# Substitutions in a nanobody against a C_GCAxxG_C_C family protein

A methionine with a flexible, oily side chain began the target's chain, just ahead of a helix bearing both hydrophobic and charged residues. This was the site addressed by a nanobody designed against a C_GCAxxG_C_C family protein from Lentisphaerota, possibly a single domain of that protein. Every structure and effect described here was computed, not measured.

Target sequence: MGKADIARELFLSGANCCQSVAGAFAEECGMDQSTMLRLASGFGAGVARLREVCGAASGIVIVVGLLDGNDNVSDKAAKDAHYDLVQKLLGTFKAEAGSLICRDLLELEPKQSDGPVSEARTDAYYKERPCTRIVVLAAKILEKYIEGRSRA

Starting nanobody: QVQLVESGGGSVQAGGSLRLSCAASGRILGKFSAAWFRQAPGKERENVAVIYSADGETYYAESVKGRFTISRDNAKNTVYLQMNSLKPEDTAVYYCAALIRIRDSRGRLQVKLYWGQGTQVTVSS

Predicted complex (target, then binder):
Amino acid sequence: MGKADIARELFLSGANCCQSVAGAFAEECGMDQSTMLRLASGFGAGVARLREVCGAASGIVIVVGLLDGNDNVSDKAAKDAHYDLVQKLLGTFKAEAGSLICRDLLELEPKQSDGPVSEARTDAYYKERPCTRIVVLAAKILEKYIEGRSRA
Amino acid sequence: QVQLVESGGGSVQAGGSLRLSCAASGRILGKFSAAWFRQAPGKERENVAVIYSADGETYYAESVKGRFTISRDNAKNTVYLQMNSLKPEDTAVYYCAALIRIRDSRGRLQVKLYWGQGTQVTVSS
């Protein structure tokens, strides 16, 4: 029982993939959960159903940015180091999920982009999609990263 | 705010039974998923049992399967751990944890993990 379970419960409560992952780590980021859910609102379904970057992957990016991001915009070395960190975490995500792209993960048509009306959250929706598993995967990657920060 | 309060701990002879209770207080939204953890002296905390809110699916640690049963009374917002055939190695502080949905002061859904304070279980030979 941990952060991955919070992410799963958020997703099952109607949150999108990004809200679920980022929302589960709001406390660690020094943010109330409602504020994190608002921030993450547009990243779901591959950025507002455009089926681009997976919302769960975007959630990893948001959380890591708040925990270890570069706020010194003239510091190139800090910018590059942060990109290296993010690439490592998303590399793990891509290796385990199969892709960073929503349309690929859902096995949709190449270049498919959907309109703004979301699917109903039915038992079939959850059963037929990998998104619950992918949300849990992203949360577990973040849990492991955060544990490693404490020991480093 | 939400609080989890464990009760039902105590001392018992090996082979005996105990029932732990974990009552959630406060304004919560519907059913919640819950778990029992235990921590023996000098050991890491371990997950003993889980009950999920949606389908009531349960999971048990191998060391307690067939002896422990997790259950929930939704009307009382209470989770139970029935512990049968207790062994000295079951001696630990037992903690409940729950994933609870609440609304904040603006009515927005929050999903948070809450922990109880723990209750001592001692099983003597």
């Amino acid at each position: 029982m941990g952060k991955a379970d919070i992410a799963r419960e958020l997703f099952l409560s109607g949150a999108n993939c990004c809200q679920s992952v980022a929302g589960a780590f709001a406390e660690e980021c020094g943010m109330d959960q409602s504020t994190m859910l608002r921030l993450a609102s547009g990243f779901g379904a591959g950025v507002a159903r455009l089926r681009e970057v997976c919302g769960a992957a975007s959630g990893i990016v948001i959380v890591v940015g708040l925990l270890d991001g570069n706020d010194n915009v003239s510091d190139k070395a800090a910018k590059d180091a942060h990109y290296d960190l993010v690439q490592k975490l998303l590399g793990t995500f891509k290796a385990e999920a199969g892709s960073l792209i929503c349309r690929d993960l859902l096995e949709l048509e190449p270049k498919q982009s959907d309109g703004p009306v979301s699917e109903a959250r039915t038992d079939a929706y959850y059963k037929e999609r990998p998104c619950t598993r992918i949300v849990v995967l992203a949360a577990k990657i973040l849990e492991k990263y955060i544990e490693g920060r404490s020991r480093a | 705010q939400v609080q989890l309060v464990e009760s039902g701990g105590g001392s018992v002879q090996a082979g005996g039974s105990l029932r732990l209770s974990c009552a959630a207080s406060g304004r919560i939204l519907g059913k919640f998923s819950a778990a029992w953890f235990r921590q023996a002296p000098g050991k890491e905390r371990e997950n003993v049992a889980v009950i999920y809110s949606a389908d009531g699916e349960t999971y048990y640690a191998e060391s307690v399967k067939g002896r422990f049963t997790i259950s929930r009374d939704n009307a009382k917002n209470t989770v139970y751990l029935q512990m049968n055939s207790l062994k000295p190695e079951d001696t630990a502080v037992y903690y409940c944890a729950a994933l609870i949905r609440i609304r904040d002061s603006r009515g927005r859904l929050q999903v948070k993990l809450y922990w109880g304070q723990g209750t001592q279980v001692t099983v003597s030979s």

Numbering is sequential along each chain and follows no antibody scheme. At the start, the binder's Ala35, Phe37, Leu99 and Leu113 surrounded the target's Met1. Each variant was made from, and compared with, the best design up to that point, called the working design.

## R101L

The binder's Arg101, in CDR3, only grazed the target's Glu9 and Ser13. With R101L, predicted binding was far weaker, and the variant was set aside. No reliable pose emerged. Leucine may have failed because it removed a positive charge near the acidic Glu9.

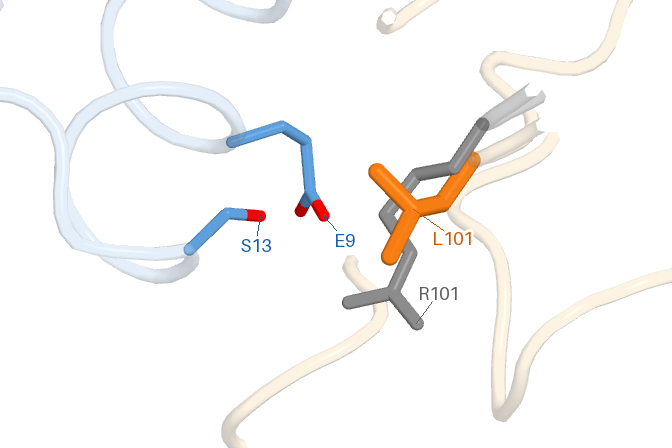
R101L near the target's Glu9 and Ser13, with the old side chain in gray, the new one in orange and target residues in blue. Only one of the repeated predictions is pictured each time, with dashes for its possible hydrogen bonds; the text counts only contacts that most of the models share.

## V111L

Val111 in CDR3 rested against the target's Ile6, Glu9 and Leu10, and made a backbone hydrogen bond to Gln33. Grafting V111L onto the working design greatly loosened its predicted grip. The variant could not be placed with confidence. Leucine is also hydrophobic, so its longer reach and different branching were the likely problem.

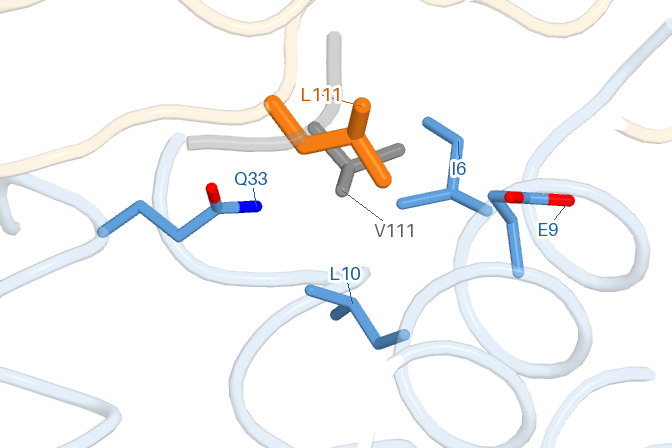
V111L beside the target's Ile6, Glu9, Leu10 and Gln33.

## R108N

Arg108 in CDR3 lightly brushed the target's Ser34. When it came to R108N, computed binding stayed about where it was, and arginine was retained. Asparagine brushed Ser34 too, suggesting that this position demanded neither length nor charge.

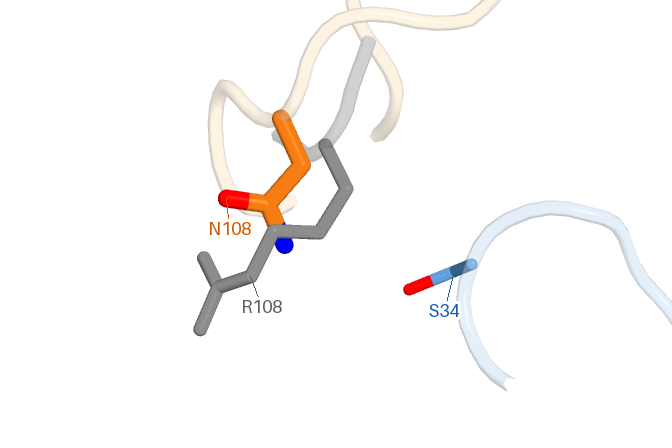
R108N next to the target's Ser34.

## L109F

Leu109 in CDR3 made only glancing contact with the target's Ser13, Gln33 and Leu37. After L109F, the binder was predicted to bind more tightly, and this became the working design.

Phenylalanine packed against Ser13, its broad ring perhaps reaching the helix better than leucine had. Elsewhere, the binder's Ser33 and Ser53 gained hydrogen bonds to the target's Glu9, and its Tyr52 settled against the target's Arg8, although Val111 lost its packing on the target's Ile6. Some of the benefit may have come from this wider adjustment.

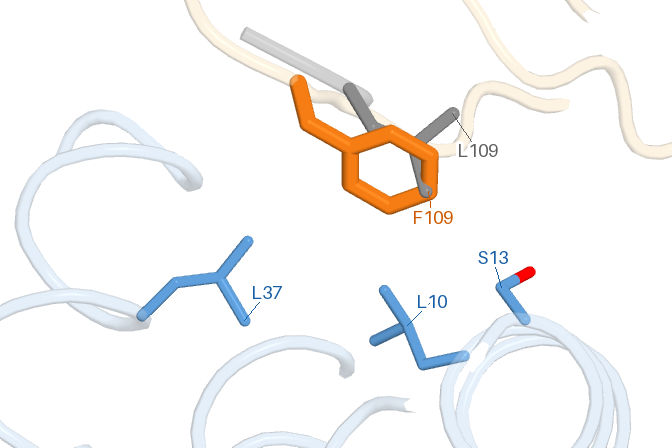
L109F with the target's Leu10, Ser13 and Leu37.

## R101Y

In the new working design, the binder's Arg101 formed a salt bridge with the target's Glu9, and both packed against and hydrogen-bonded to Ser13. The R101Y variant was predicted to be far less able to bind, and was dropped. It had no dependable pose. Tyrosine can donate a hydrogen bond but, like leucine, lacks a positive charge, so both results pointed to the pairing with Glu9.

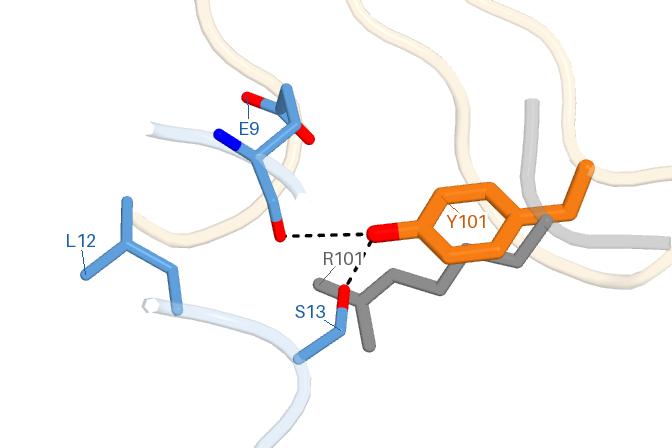
R101Y with the target's Glu9, Leu12 and Ser13.

## Y52R

Tyr52 in CDR2 lay against the target's Arg8. Y52R yielded a binder expected to grip less firmly, so tyrosine stayed. The new arginine sat close to Arg8, where the two positive charges probably repelled each other. The binder's Val111 regained the target's Ile6, but its Asp55 lost a salt bridge to Arg8, its Ala54 left the target's Leu12, and its Ser33 lost the hydrogen bond to Glu9.

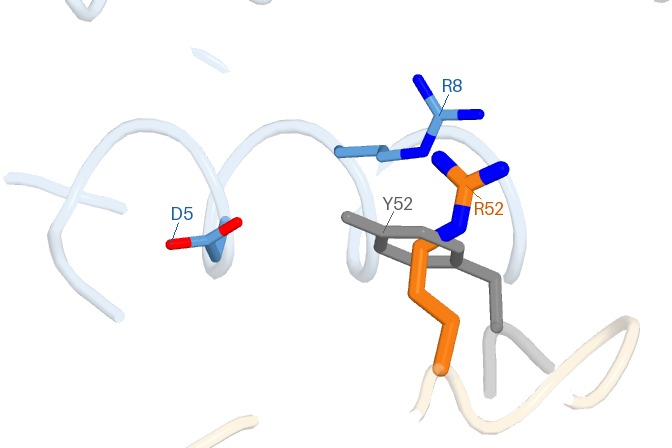
Y52R near the target's Asp5 and Arg8.

## D55W/R108I

Asp55 in CDR2 formed a salt bridge with the target's Arg8 and packed against Leu12. The binder's Arg108 leaned on the target's Ser34, near the similarly charged Arg38. For D55W/R108I, modelled binding was looser, and neither substitution was kept.

Tryptophan lay against the target's Tyr126 and Lys127 instead, while isoleucine still touched Ser34. Given the earlier tolerance at position 108, the lost salt bridge was a plausible cause, but neither substitution was tested alone.

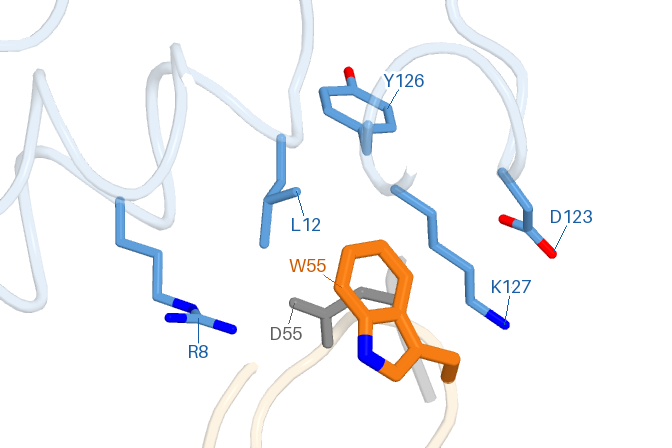
D55W with the target's Arg8, Leu12, Asp123, Tyr126 and Lys127.

## K31N/A97Y

Lys31 in CDR1 grazed the target's Glu9, and Ala97 in CDR3 grazed its Met1. Adding K31N/A97Y loosened the predicted grip, leaving the working design in place.

Asparagine made no steady contact. Tyrosine packed against Met1 and hydrogen-bonded to its backbone, but the binder's Ala35 and Phe37 lost their hold on that methionine. The binder's Ser33 also lost its hydrogen bond to Glu9, while its Arg101, Phe109 and Val111 gained packing along the helix. The large ring may have displaced Met1, though the two substitutions could not be judged separately.

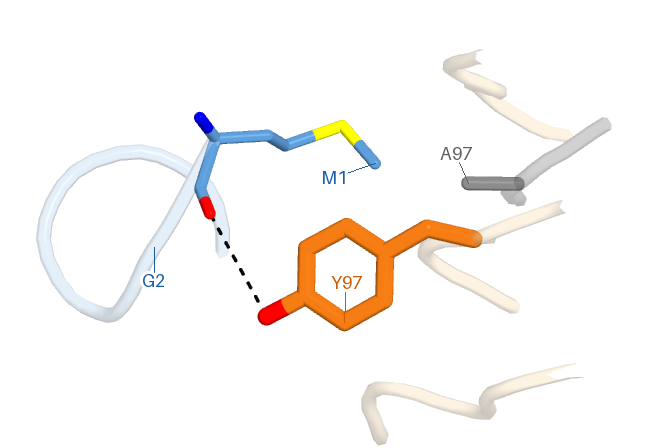
A97Y beside the target's Met1 and Gly2.

## S53R/L99V

Ser53 in CDR2 hydrogen-bonded to the target's Glu9, while Leu99 in CDR3 packed against the target's Met1, Asp5, Ile6 and Glu9. With S53R/L99V, computed binding got better, and both were carried forward.

Arginine lay along Glu9 and formed a salt bridge with it, and the smaller valine kept leucine's partners. The binder's Ala97, Arg101 and Val111 gained packing on the target's Met1, Glu9 and Ile6, respectively. In exchange, its Tyr52 and Ala54 lost their packing, and its Ser33 no longer bonded to Glu9. Added charge pairing, a closer fit or both could have accounted for the gain.

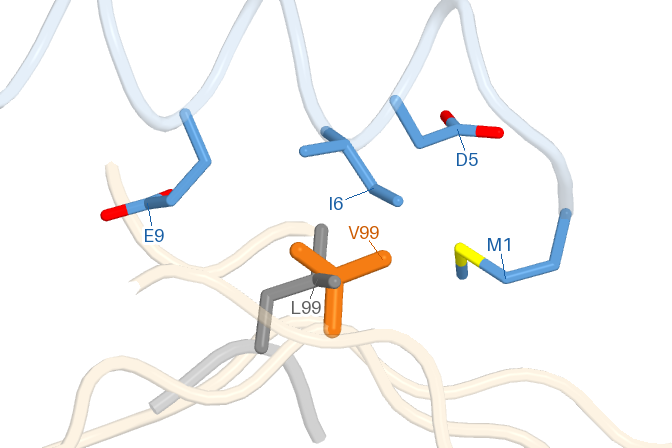
L99V among the target's Met1, Asp5, Ile6 and Glu9.

## R53H/V111Y

The binder's Arg53 now paired with the target's Glu9, and its Val111 sat against the target's Ile6, Glu9 and Leu10, with the backbone bond to Gln33. After R53H/V111Y, the binder was expected to bind far more loosely, and the pair was discarded. No trustworthy pose was found. Histidine is shorter than arginine and mostly neutral, and tyrosine is much bulkier than valine, so either could have been responsible.

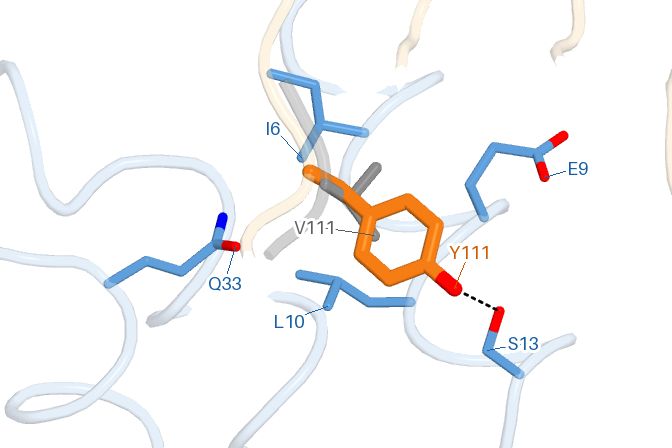
V111Y with the target's Ile6, Glu9, Leu10, Ser13 and Gln33.

## V99W/Q110H

In CDR3, Val99 nestled against the target's Met1, Asp5, Ile6 and Glu9, whereas Gln110 only skimmed Gln33 and Ser34. The V99W/Q110H variant was predicted to be much less able to bind, and was not kept. Its placement was uncertain. Tryptophan probably overfilled the space that valine had occupied, although a contribution from histidine could not be excluded.

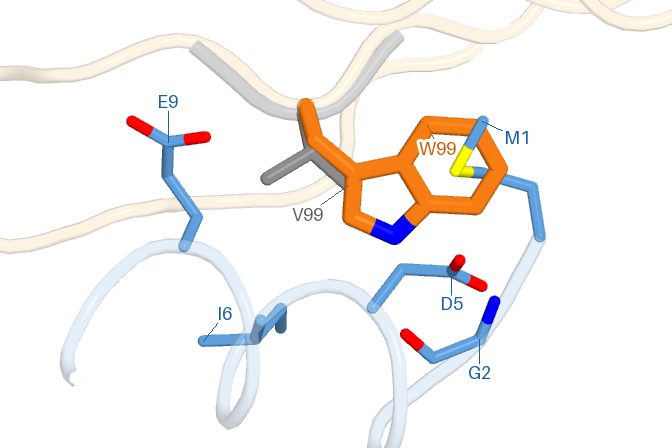
V99W laid onto the earlier design's pose, with the target's Met1, Gly2, Asp5, Ile6 and Glu9.

## F109Y

The binder's Phe109 packed against the target's Ser13. F109Y, which added a single hydroxyl, yielded a binder with a far weaker predicted grip, so phenylalanine remained. Tyrosine kept the packing and even gained a hydrogen bond to Ser13. These contacts did not explain the loss, a reminder that an extra modelled hydrogen bond need not improve a design.

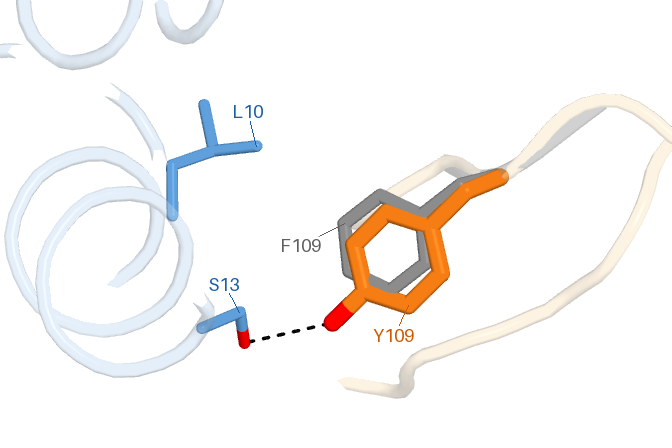
F109Y beside the target's Leu10 and Ser13.

## R108Q

By this stage, the binder's Arg108 formed a salt bridge with the target's Asp32 and packed against Ser34. With R108Q, predicted binding was about as tight as before, and the working design stood. Glutamine gave up the bridge but kept the packing and hydrogen-bonded to Ser34. Either the new bond compensated or the bridge had contributed little.

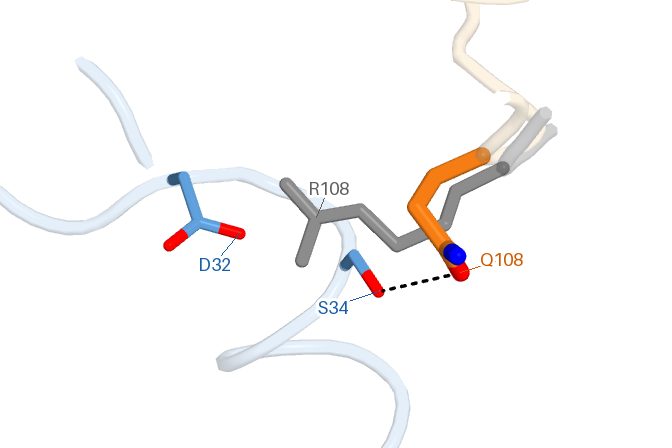
R108Q with the target's Asp32 and Ser34.

## R108Y

The next substitution replaced the same arginine, with its contacts to the target's Asp32 and Ser34, by an aromatic residue. Grafting R108Y onto the working design left the computed grip essentially unchanged, and it was not adopted. Tyrosine packed against Ser34 while the binder's Arg106 took over the salt bridge to Asp32. This part of the loop appeared to accommodate quite different side chains.

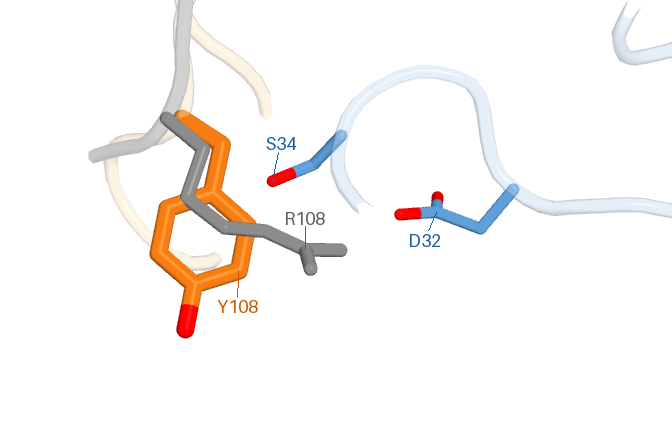
R108Y with the target's Asp32 and Ser34.

## V111Y

This time tyrosine was the only change, replacing the binder's Val111 against the target's Ile6, Glu9 and Leu10 and beside Gln33. For V111Y alone, predicted binding got far worse, and valine stayed. Again there was no reliable pose, so this substitution was sufficient for a large loss without R53H. Together with V111L, it suggested that the helix left little room beyond valine.

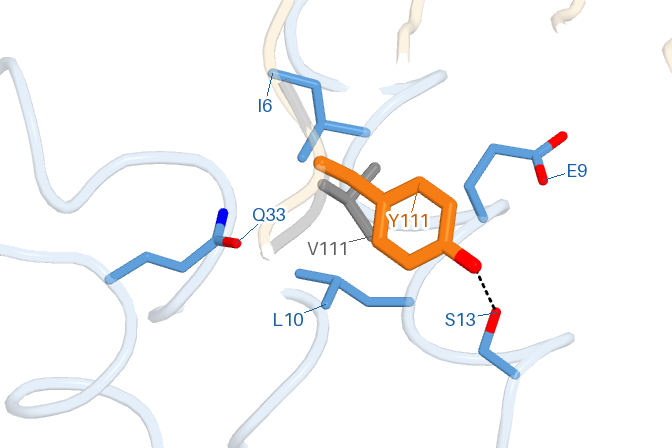
V111Y alone, with the target's Ile6, Glu9, Leu10, Ser13 and Gln33.

## R53Y

The binder's Arg53 packed along the target's Glu9 and formed a salt bridge with it. After R53Y, the binder was expected to bind more loosely, and arginine was retained. Tyrosine found no steady contact with the target. This supported a role for a long, positive side chain here, without revealing how much L99V had contributed earlier.

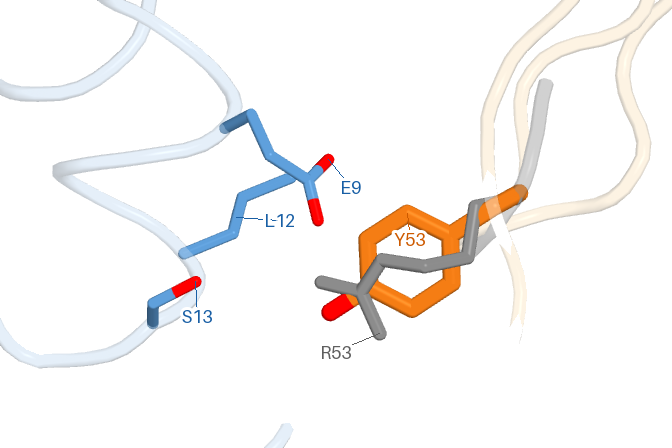
R53Y near the target's Glu9, Leu12 and Ser13.

## K31G

Lys31 in CDR1 no longer had any steady contact with the target. The K31G variant was predicted to be better able to bind, and became the working design. Glycine made no steady contact either, so the contacts offered no explanation. Its greater backbone freedom might have helped CDR1 settle, but that remained a guess.

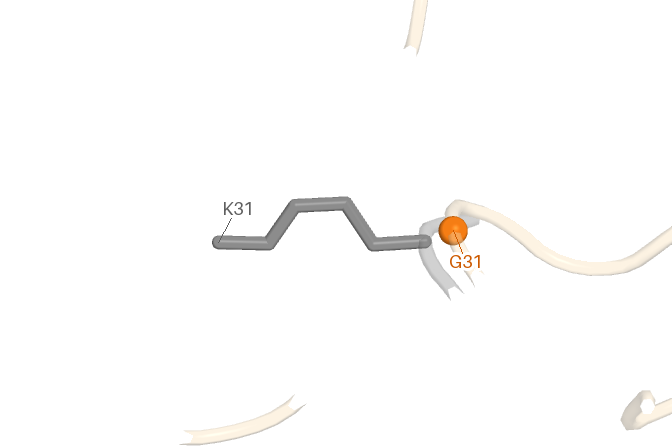
K31G, with no target residue close enough to be drawn.

## The final design and what the target favored

The best design carried K31G/S53R/L99V/L109F. It had a confidently modelled interface and was predicted to bind far better than the starting nanobody.

Final nanobody: QVQLVESGGGSVQAGGSLRLSCAASGRILGGFSAAWFRQAPGKERENVAVIYRADGETYYAESVKGRFTISRDNAKNTVYLQMNSLKPEDTAVYYCAAVIRIRDSRGRFQVKLYWGQGTQVTVSS

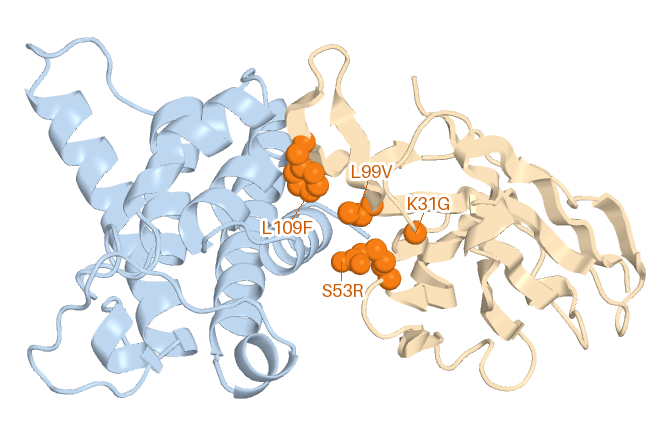
The whole final complex, with the target in pale blue, the binder in pale orange and side chains that differ from the start as orange spheres.

The predictions favored a close hydrophobic fit around the target's Met1 and Ile6. The binder's Ala35, Phe37, Ala97, Val99 and Leu113 enclosed the methionine, and its Val111 lay against the target's Ile6, Glu9 and Leu10. Compact side chains seemed to suit this region: both larger replacements at 111 fared very badly, and variants with large rings at 97 or 99 also lost ground, though each carried a second substitution.

Around the helix's charges, the predictions favored arginines at binder positions 53 and 101, both paired with the target's Glu9. Beside the target's Arg8, they preferred tyrosine to arginine at 52, and tentatively an acidic residue at 55. Phenylalanine at 109, against the target's Ser13, did better than leucine or tyrosine. Position 108 was permissive, and glycine helped at 31 for reasons that remained unclear. The changes the predictions most clearly discouraged were adding bulk at 111, adding a hydroxyl to the ring at 109, removing a positive partner of Glu9 and placing a positive charge against Arg8.